# Nanobody design against an ArsR-type helix-turn-helix protein

The surface covered by this nanobody was a mostly helical face of an HTH arsR-type domain-containing protein from Loktanella, where arginines and other polar residues lay among hydrophobic ones. Every structure and binding outcome here came from computational models of the complex, not from measurement.

Target sequence, possibly a single domain: MIMDENALAAAATVLHEMGGTVRLSVLCALRGGPRTVSQLQGAVDVPQALVSNHLRRLRAAGLVRSDRSPDDARIIFYSIADDRIHRVLDALSL

Starting nanobody: QVQLQESGGGLVQAGGSLRLSCAASGTISNFDPMGWYRQAPGKEREFVAAISDDGYKDYADSVKGRFTISRDNAKNTVYLQMNSLKPEDTAVYYCAVMLESDSSGTSTTYWGQGTQVTVSS

Predicted starting complex, target first:
Amino acid sequence: MIMDENALAAAATVLHEMGGTVRLSVLCALRGGPRTVSQLQGAVDVPQALVSNHLRRLRAAGLVRSDRSPDDARIIFYSIADDRIHRVLDALSL
Amino acid sequence: QVQLQESGGGLVQAGGSLRLSCAASGTISNFDPMGWYRQAPGKEREFVAAISDDGYKDYADSVKGRFTISRDNAKNTVYLQMNSLKPEDTAVYYCAVMLESDSSGTSTTYWGQGTQVTVSS
Repeated sequence: MIMDENALAAAATVLHEMGGTVRLSVLCALRGGPRTVSQLQGAVDVPQALVSNHLRRLRAAGLVRSDRSPDDARIIFYSIADDRIHRVLDALSL
Repeated sequence: QVQLQESGGGLVQAGGSLRLSCAASGTISNFDPMGWYRQAPGKEREFVAAISDDGYKDYADSVKGRFTISRDNAKNTVYLQMNSLKPEDTAVYYCAVMLESDSSGTSTTYWGQGTQVTVSS
């Protein structure tokens, strides 16, 4: 049985991005709801530049989305954009 | 192991410019990100700027518009162009690079020895 090459490549990208422990920790922290970069830094013990870089990678892969706060457009909230993330984390007992 | 060689620090008058360089040794590539932190006496080390391997740049608010980060991936080198320097910019500047393990997915940050930047009024 031959799988669709595009579907396989997309899945491989998702798994690759989830395989970074910083990115995985960020995804776990986002299960509780939207977070700012500062809130994610408090939840994962890494420098700010690393969190921002990993969020950019996760967003590019379609795993998180960003939204500006309606109260202050300088504030950006991140949230899980792909519901499959929850199922993968559950399967890994995370 | 990864070793970092920083250069370009020194003494400069307020309003002046300096350009810092940091070259990473070895055959290892794909550092993401590379960046700069600084530590003034009696203060905690603080983020200054970072650049991802695809060129995305992030800056601390205190340096936006005055500092420019860049990288040369072929040389594994990151640069920080510092313009309109202020006495508040006086600090030891540390190069930092991050490498994610292909096998474990864990990330390691490598730090340089630091280079002194002193801005006199």

Numbering runs sequentially along each chain, without an antibody scheme. All mutations were in the binder, and each variant was compared with its parent, the best design up to that point.

In the starting model, binder Asp32, Asp54 and Glu100 formed salt bridges with target Arg57, Arg56 and Arg23, respectively. Binder Pro33 and Met98 lay against target Leu50, and the backbone of binder Gly105 hydrogen-bonded to target Thr21.

## 1. Binder positions 33, 56, 58 and 106

With Pro33Tyr, Tyr56Gln, Asp58Thr and Thr106Gln, binding was predicted to be poorer, and the starting design remained the parent. Binder Pro33 had rested on target Leu50 and Asn53, and binder Tyr56 on target Arg56. Crowding at the first site or lost packing at the second may have mattered, but the variant could not be placed reliably.

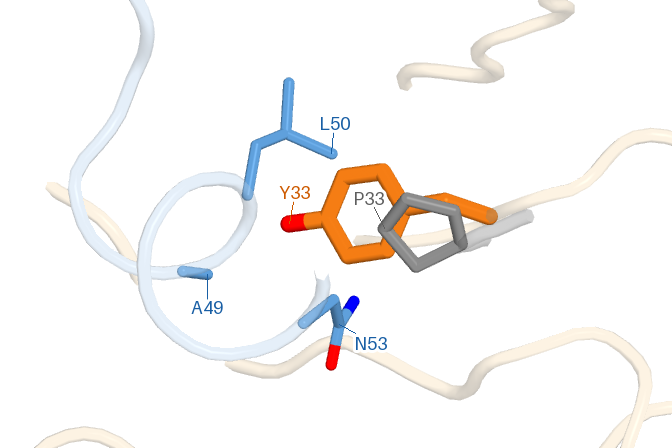
Pro33Tyr beside target Ala49, Leu50 and Asn53, with the old side chain gray, the new one orange and the target blue. Only one of the repeated predictions is pictured each time, with dashes for its possible hydrogen bonds; the description keeps to bonds found in a majority of the models.

## 2. Binder positions 32, 52, 100 and 103

Asp32Ile, Ser52Phe, Glu100Trp and Ser103Tyr were together strongly unfavorable for predicted binding. No dependable pose emerged. Hydrophobic side chains replaced the binder's polar partners for target Arg57, Arg56 and Arg23, probably a poor match for these positive charges.

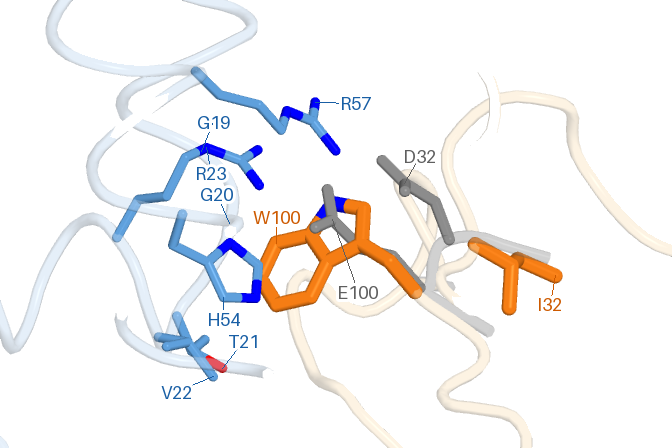
Glu100Trp and Asp32Ile laid onto the parent's pose, near target Arg23, His54 and Arg57.

## 3. Binder positions 30 and 31

Predicted binding after Asn30Ser and Phe31Asn was reduced. Neither original CDR1 residue had touched the target consistently, and the variant's placement was uncertain, so contacts did not explain the decline.

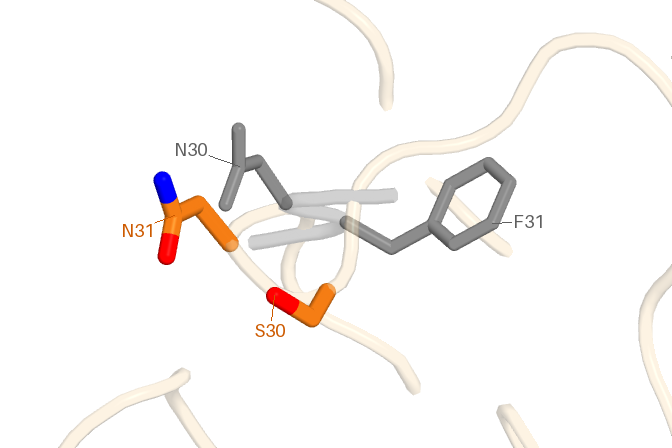
Phe31Asn and Asn30Ser laid onto the parent's pose, with no target residue close enough to draw.

## 4. Binder positions 31, 58, 104 and 107

For Phe31Asn, Asp58Glu, Ser104Thr and Ser107Ile, predicted affinity improved, and this variant became the parent. The pose shifted. Binder Asp58 had only grazed target Ser52, whereas the longer Glu58 packed on target Pro47 and Gln48 and hydrogen-bonded to Gln41 and the backbone of Gln48 and Ala49. Exposed backbone NH groups near the start of a helix generally suit a carboxylate.

Binder Ile107 covered target Val22 and Leu50, giving hydrophobic packing where serine had offered little. Binder Asn31 made a backbone hydrogen bond to target Asn53, while binder Thr104 stayed peripheral. Binder Asp53 gained a salt bridge with target Arg56, though the framework packing of binder Tyr37 and Phe47 was lost. No mutation could be credited alone, and Phe31Asn had also been part of variant 3.

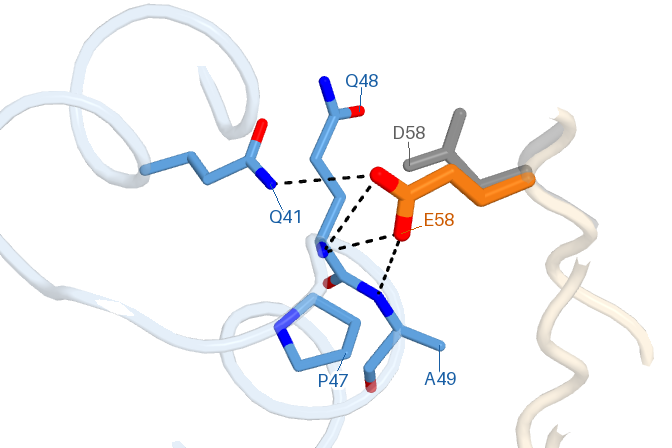
Asp58Glu near target Gln41, Pro47, Gln48 and Ala49, with the old binder laid onto the new pose.

## 5. Binder positions 33, 56, 98 and 100

With Pro33Tyr, Tyr56Leu, Met98Ala and Glu100Leu, binding was expected to be much poorer. The model gave no trustworthy arrangement. Binder Met98 had covered target Pro47 and Leu50, which alanine was probably too short to do, and leucine could not reproduce the salt bridge from binder Glu100 to target Arg23.

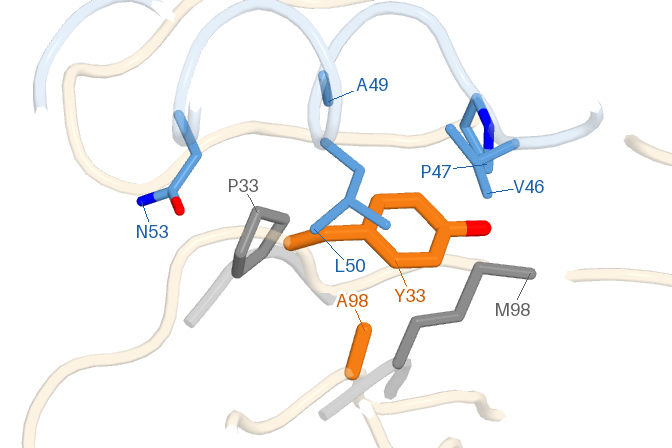
Pro33Tyr and Met98Ala laid onto the parent's pose, near target Pro47, Ala49, Leu50 and Asn53.

## 6. Binder positions 56 and 58

Tyr56Ile with Glu58Ile was highly unfavorable for computed binding. Both CDR2 residues had packed against and hydrogen-bonded to target Gln48. Isoleucine side chains cannot form hydrogen bonds, which may explain why no convincing complex was found.

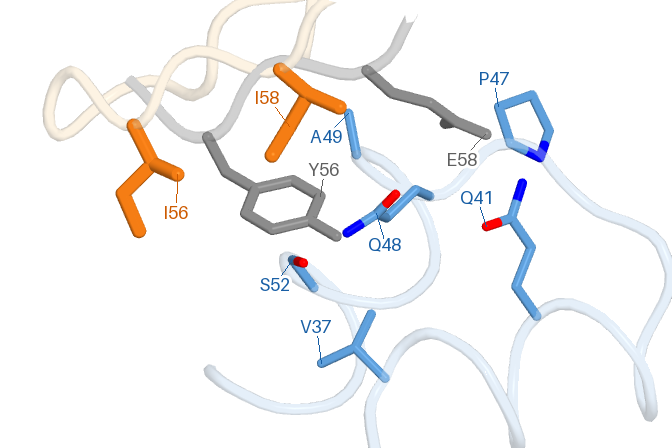
Glu58Ile and Tyr56Ile near target Gln41, Pro47, Gln48 and Ala49.

## 7. Binder positions 57 and 106

Modelled binding after Lys57Thr and Thr106Arg was greatly reduced, with no reliable pose. Binder Lys57 had lacked stable target contacts, while binder Thr106 had leaned on target Thr21. A long, positive side chain may have been unwelcome on a face already rich in arginine.

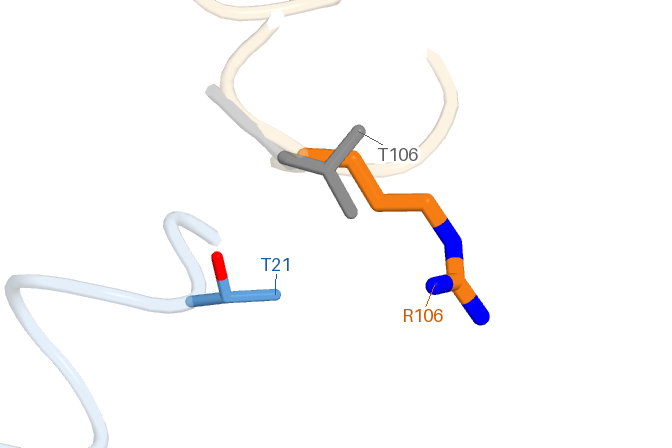
Thr106Arg beside target Thr21.

## 8. Binder positions 33 and 106

For Pro33Leu with Thr106Arg, predicted affinity was compromised. Binder Pro33 had sat against target Ala49, Leu50 and Asn53, but the new contacts could not be resolved. Thr106Arg was shared with variant 7, making it a suspect, although it was never tested alone.

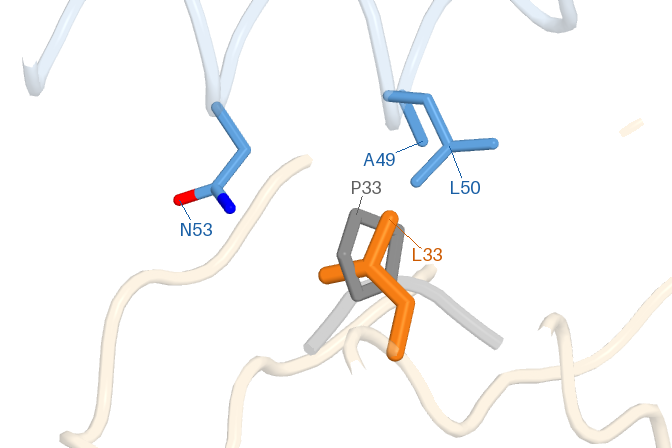
Pro33Leu near target Ala49, Leu50 and Asn53.

## 9. Binder positions 56, 100, 105 and 106

Once Tyr56Leu, Glu100Phe, Gly105Ser and Thr106Val were made, binding was predicted to be far poorer, and the binder's position was uncertain. The acid facing target Arg23 was gone again. Adding a side chain at binder Gly105 may also have disturbed its backbone pairing with target Thr21.

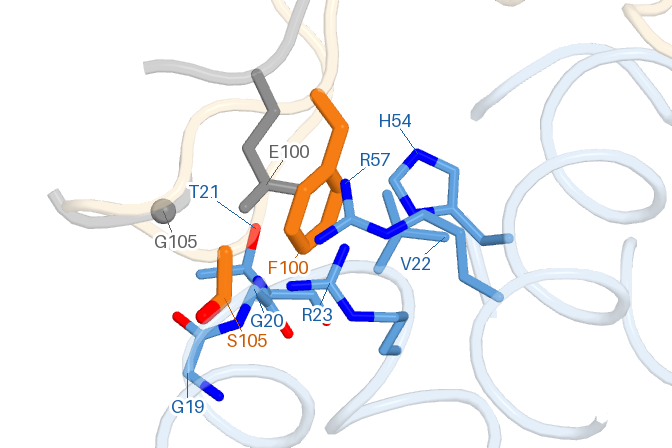
Glu100Phe and Gly105Ser laid onto the parent's pose, near target Thr21, Arg23 and His54.

## 10. Binder positions 51, 54, 56 and 105

Ile51Thr, Asp54Thr, Tyr56Phe and Gly105Pro were jointly very unfavorable for predicted binding. No pose was well supported. The mutations removed the charge that binder Asp54 had offered target Arg56, as well as the hydroxyl of binder Tyr56. Proline also lacks a backbone NH, a possible liability opposite target Thr21.

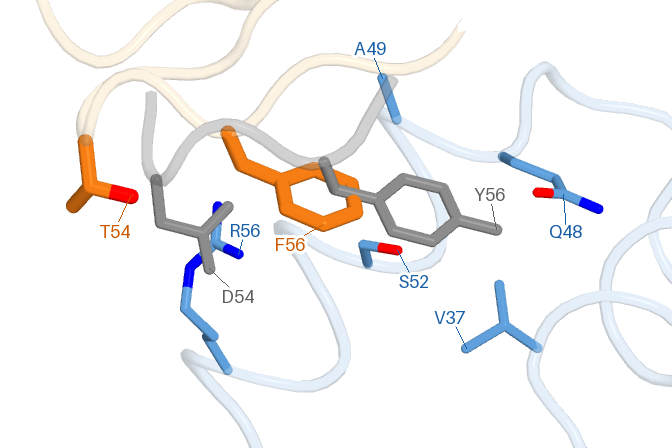
Tyr56Phe and Asp54Thr near target Gln48, Ala49, Ser52 and Arg56.

## 11. Binder positions 53 and 58

Computed binding after Asp53Phe and Glu58Asp was sharply reduced, without a credible pose. Binder Asp53 had paired with target Arg56, and phenylalanine removed that charge. Binder Asp58 kept its charge but was perhaps too short to reach target Gln41 and the nearby backbone, as in the starting design.

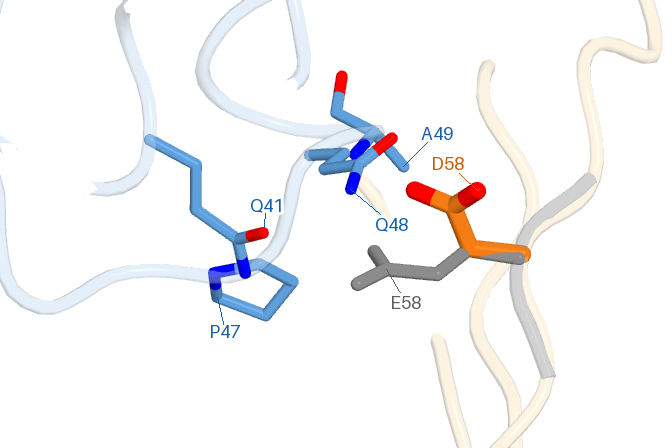
Glu58Asp laid onto the parent's pose, near target Gln41, Pro47, Gln48 and Ala49.

## 12. Binder positions 50 and 52

For Ala50Val with Ser52Met, predicted affinity was severely compromised. Both small CDR2 residues had only brushed target Ala49 and other nearby residues. Larger side chains may have crowded the interface, though the model was too uncertain to show this.

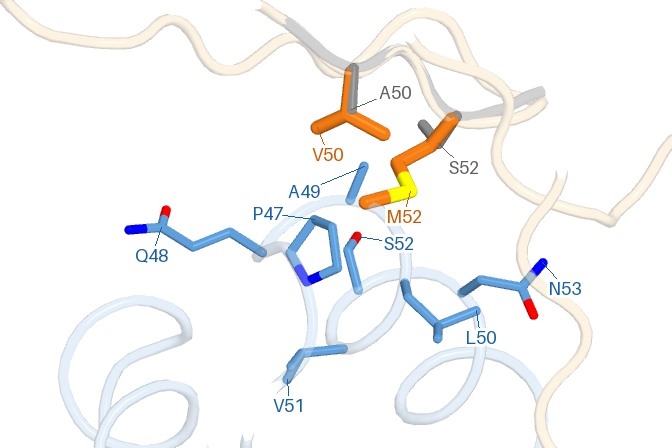
Ser52Met and Ala50Val laid onto the parent's pose, near target Pro47, Ala49, Leu50 and Asn53.

## 13. Binder positions 51 and 56

With Ile51Leu and Tyr56Ala, binding was expected to be much weaker, and no clear placement emerged. Binder Ile51 had been marginal to the interface, whereas binder Tyr56 had covered target Gln48, Ala49 and Ser52. Loss of the ring was the likelier cause.

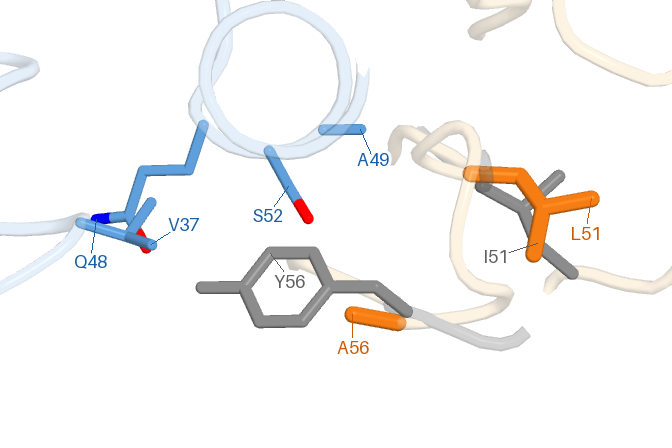
Tyr56Ala and Ile51Leu laid onto the parent's pose, near target Gln48, Ala49 and Ser52.

## 14. Binder positions 32 and 33

Asp32Asn with Pro33Leu was strongly favorable for predicted binding, and this variant became the parent. Binder Leu33 packed on target Pro47, Ala49 and Leu50, an entirely nonpolar set, whereas proline had covered Ala49, Leu50 and Asn53. Binder Asp32 had lost its steady contacts in the variant 4 pose, and Asn32 only skimmed target Leu50 and Asn53.

Next door, binder Asn31 exchanged its backbone hydrogen bond to target Asn53 for one to His54, and engaged Asn53 through its side chain. The salt bridge from binder Asp53 to target Arg56 disappeared, as did the hydrogen bond from binder Tyr56 to target Gln48, so neither appeared essential. Pro33Leu had fared poorly alongside Thr106Arg, suggesting that its effect depended on the accompanying mutation.

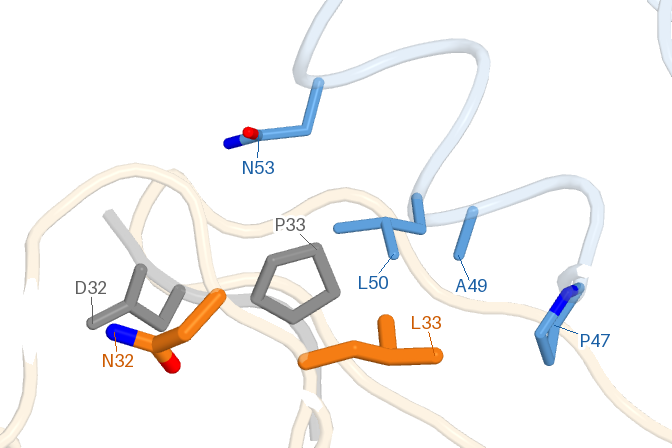
Pro33Leu and Asp32Asn near target Pro47, Ala49, Leu50 and Asn53.

## 15. Binder positions 52 and 53

Predicted binding after Ser52Phe and Asp53Glu was greatly reduced. The pose shifted, with binder Phe52 reaching target Leu50 as well as Asn53. Binder Glu53 did not keep the aspartate's hydrogen bond to target Asn53, and binder Asn31 lost its bonds to target Asn53 and His54. New contacts elsewhere, including binder Glu100 with target His54, apparently did not compensate.

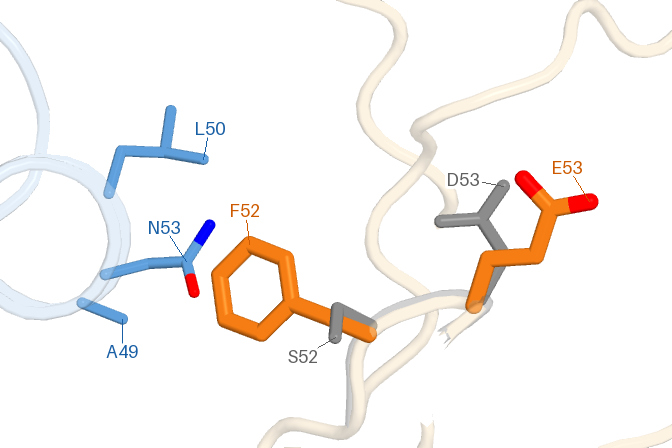
Ser52Phe and Asp53Glu near target Ala49, Leu50 and Asn53, with the old binder laid onto the new pose.

## 16. Binder positions 32 and 33

For Asn32Pro with Leu33Phe, modelled affinity was heavily compromised, and the complex was poorly defined. Proline may have distorted CDR1, or phenylalanine may have been too bulky for the leucine's place on target Pro47, Ala49 and Leu50. Both earlier variants with tyrosine at binder position 33 had also declined.

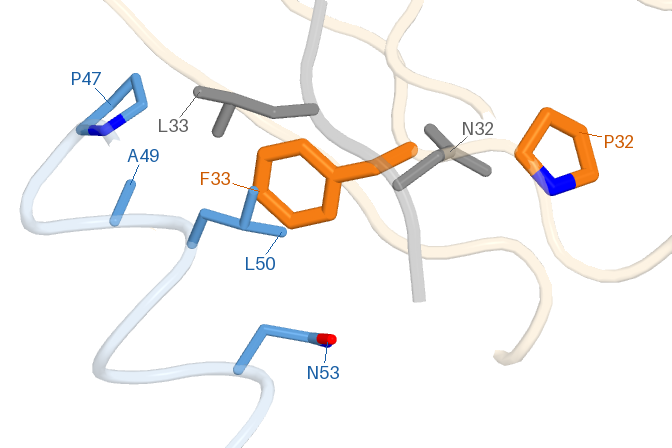
Leu33Phe and Asn32Pro near target Pro47, Ala49, Leu50 and Asn53.

## 17. Binder positions 100 and 106

With Glu100Asp and Thr106Tyr, binding was predicted to be far poorer. No dependable pose was obtained. The shorter acid may have fallen short of target Arg23, or tyrosine may have crowded target Thr21, which binder Thr106 had touched only lightly.

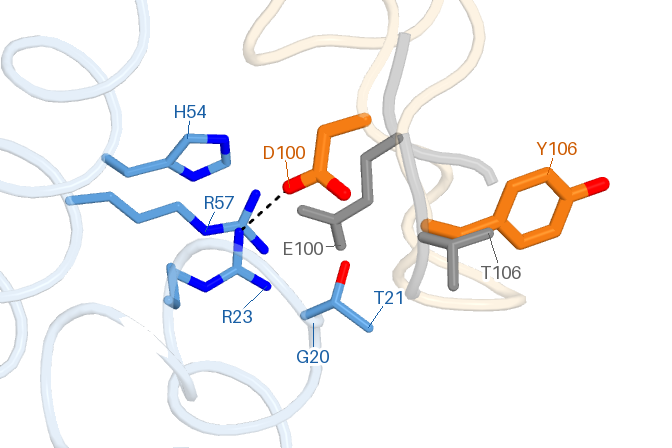
Glu100Asp and Thr106Tyr near target Thr21, Arg23, His54 and Arg57.

## 18. Binder positions 33 and 107

Leu33Ile with Ile107Glu was very unfavorable for computed binding. Binder Ile33 lay on target Leu50 and Asn53, giving up Pro47 and Ala49. Binder Glu107 kept target Val22 and hydrogen-bonded to His54, but lost Val46. Binder Asn31 also lost its bonds to target Asn53 and His54. Altered branching and a charge beside nonpolar surface both plausibly worsened the fit.

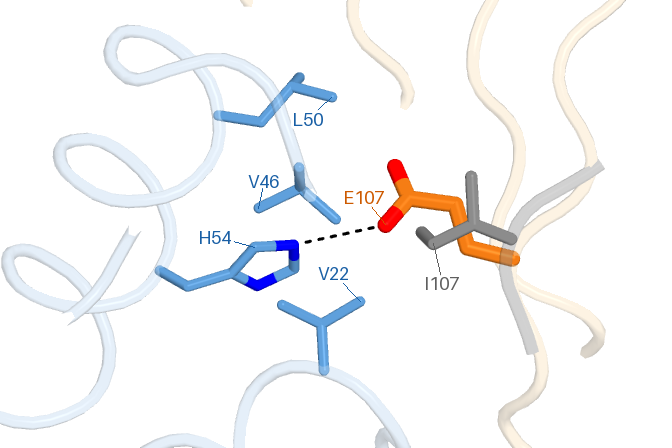
Ile107Glu near target Val22, Val46, Leu50 and His54.

## 19. Binder positions 31, 33, 54 and 98

Predicted binding after Asn31Ser, Leu33Met, Asp54Glu and Met98Leu was much reduced. Binder Ser31 still hydrogen-bonded to target Asn53 and Arg57 but no longer engaged His54. Binder Met33 lost target Ala49, and binder Leu98 traded target Pro47 for Val46. Binder Glu54 kept the salt bridge to target Arg56 but not the hydrogen bond to Asn53. These conservative mutations seemed to add up to a looser fit.

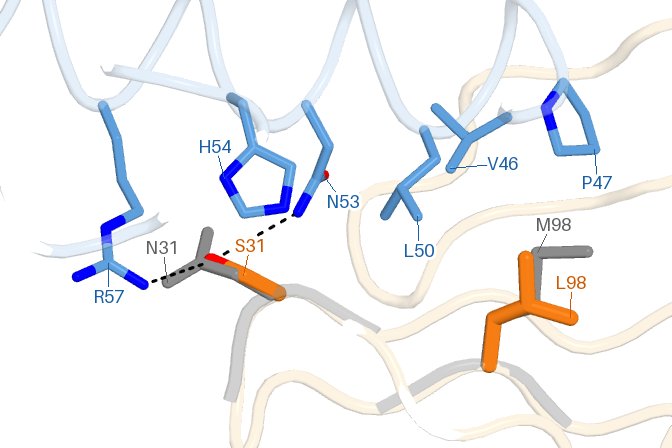
Asn31Ser and Met98Leu near target Val46, Pro47, Leu50, Asn53, His54 and Arg57.

## The final design and what the target favored

Variant 14 was the best design, carrying Phe31Asn, Asp32Asn, Pro33Leu, Asp58Glu, Ser104Thr and Ser107Ile. It was predicted to bind far better than the starting nanobody, with moderate confidence in the modelled interface.

Final nanobody: QVQLQESGGGLVQAGGSLRLSCAASGTISNNNLMGWYRQAPGKEREFVAAISDDGYKEYADSVKGRFTISRDNAKNTVYLQMNSLKPEDTAVYYCAVMLESDSTGTITTYWGQGTQVTVSS

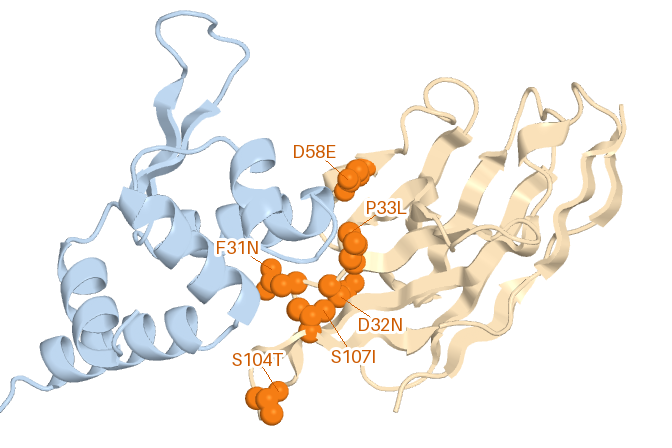
The final complex, with the target pale blue, the binder pale orange and side chains differing from the start as orange spheres.

Because mutations always came in groups, the preferences at single positions were inferences. The predictions favored nonaromatic hydrophobic side chains over target Val22, Val46, Pro47, Ala49 and Leu50, supplied by binder Leu33, Met98 and Ile107. Binder Tyr56 added a broad ring across target Ala49, Ser52, Asn53 and Arg56.

Around that packing, they favored polar groups of the right length. Binder Asn31 engaged target Asn53, His54 and Arg57, while binder Asp53 and Asp54 also hydrogen-bonded to target Asn53. Binder Asp54 and Glu100 paired with target Arg56 and Arg23, respectively. Binder Glu58 reached the backbone of target Gln48 and Ala49, and binder Gly105 paired with that of target Thr21.

The predictions argued against aromatics at binder position 33, added bulk at 50, 52 or 106, a charge at 107, and replacing Tyr56 or Gly105. They also disfavored variants that removed or resized the final design's interface acids, or that drew binder Asn31 away from target Asn53 and His54.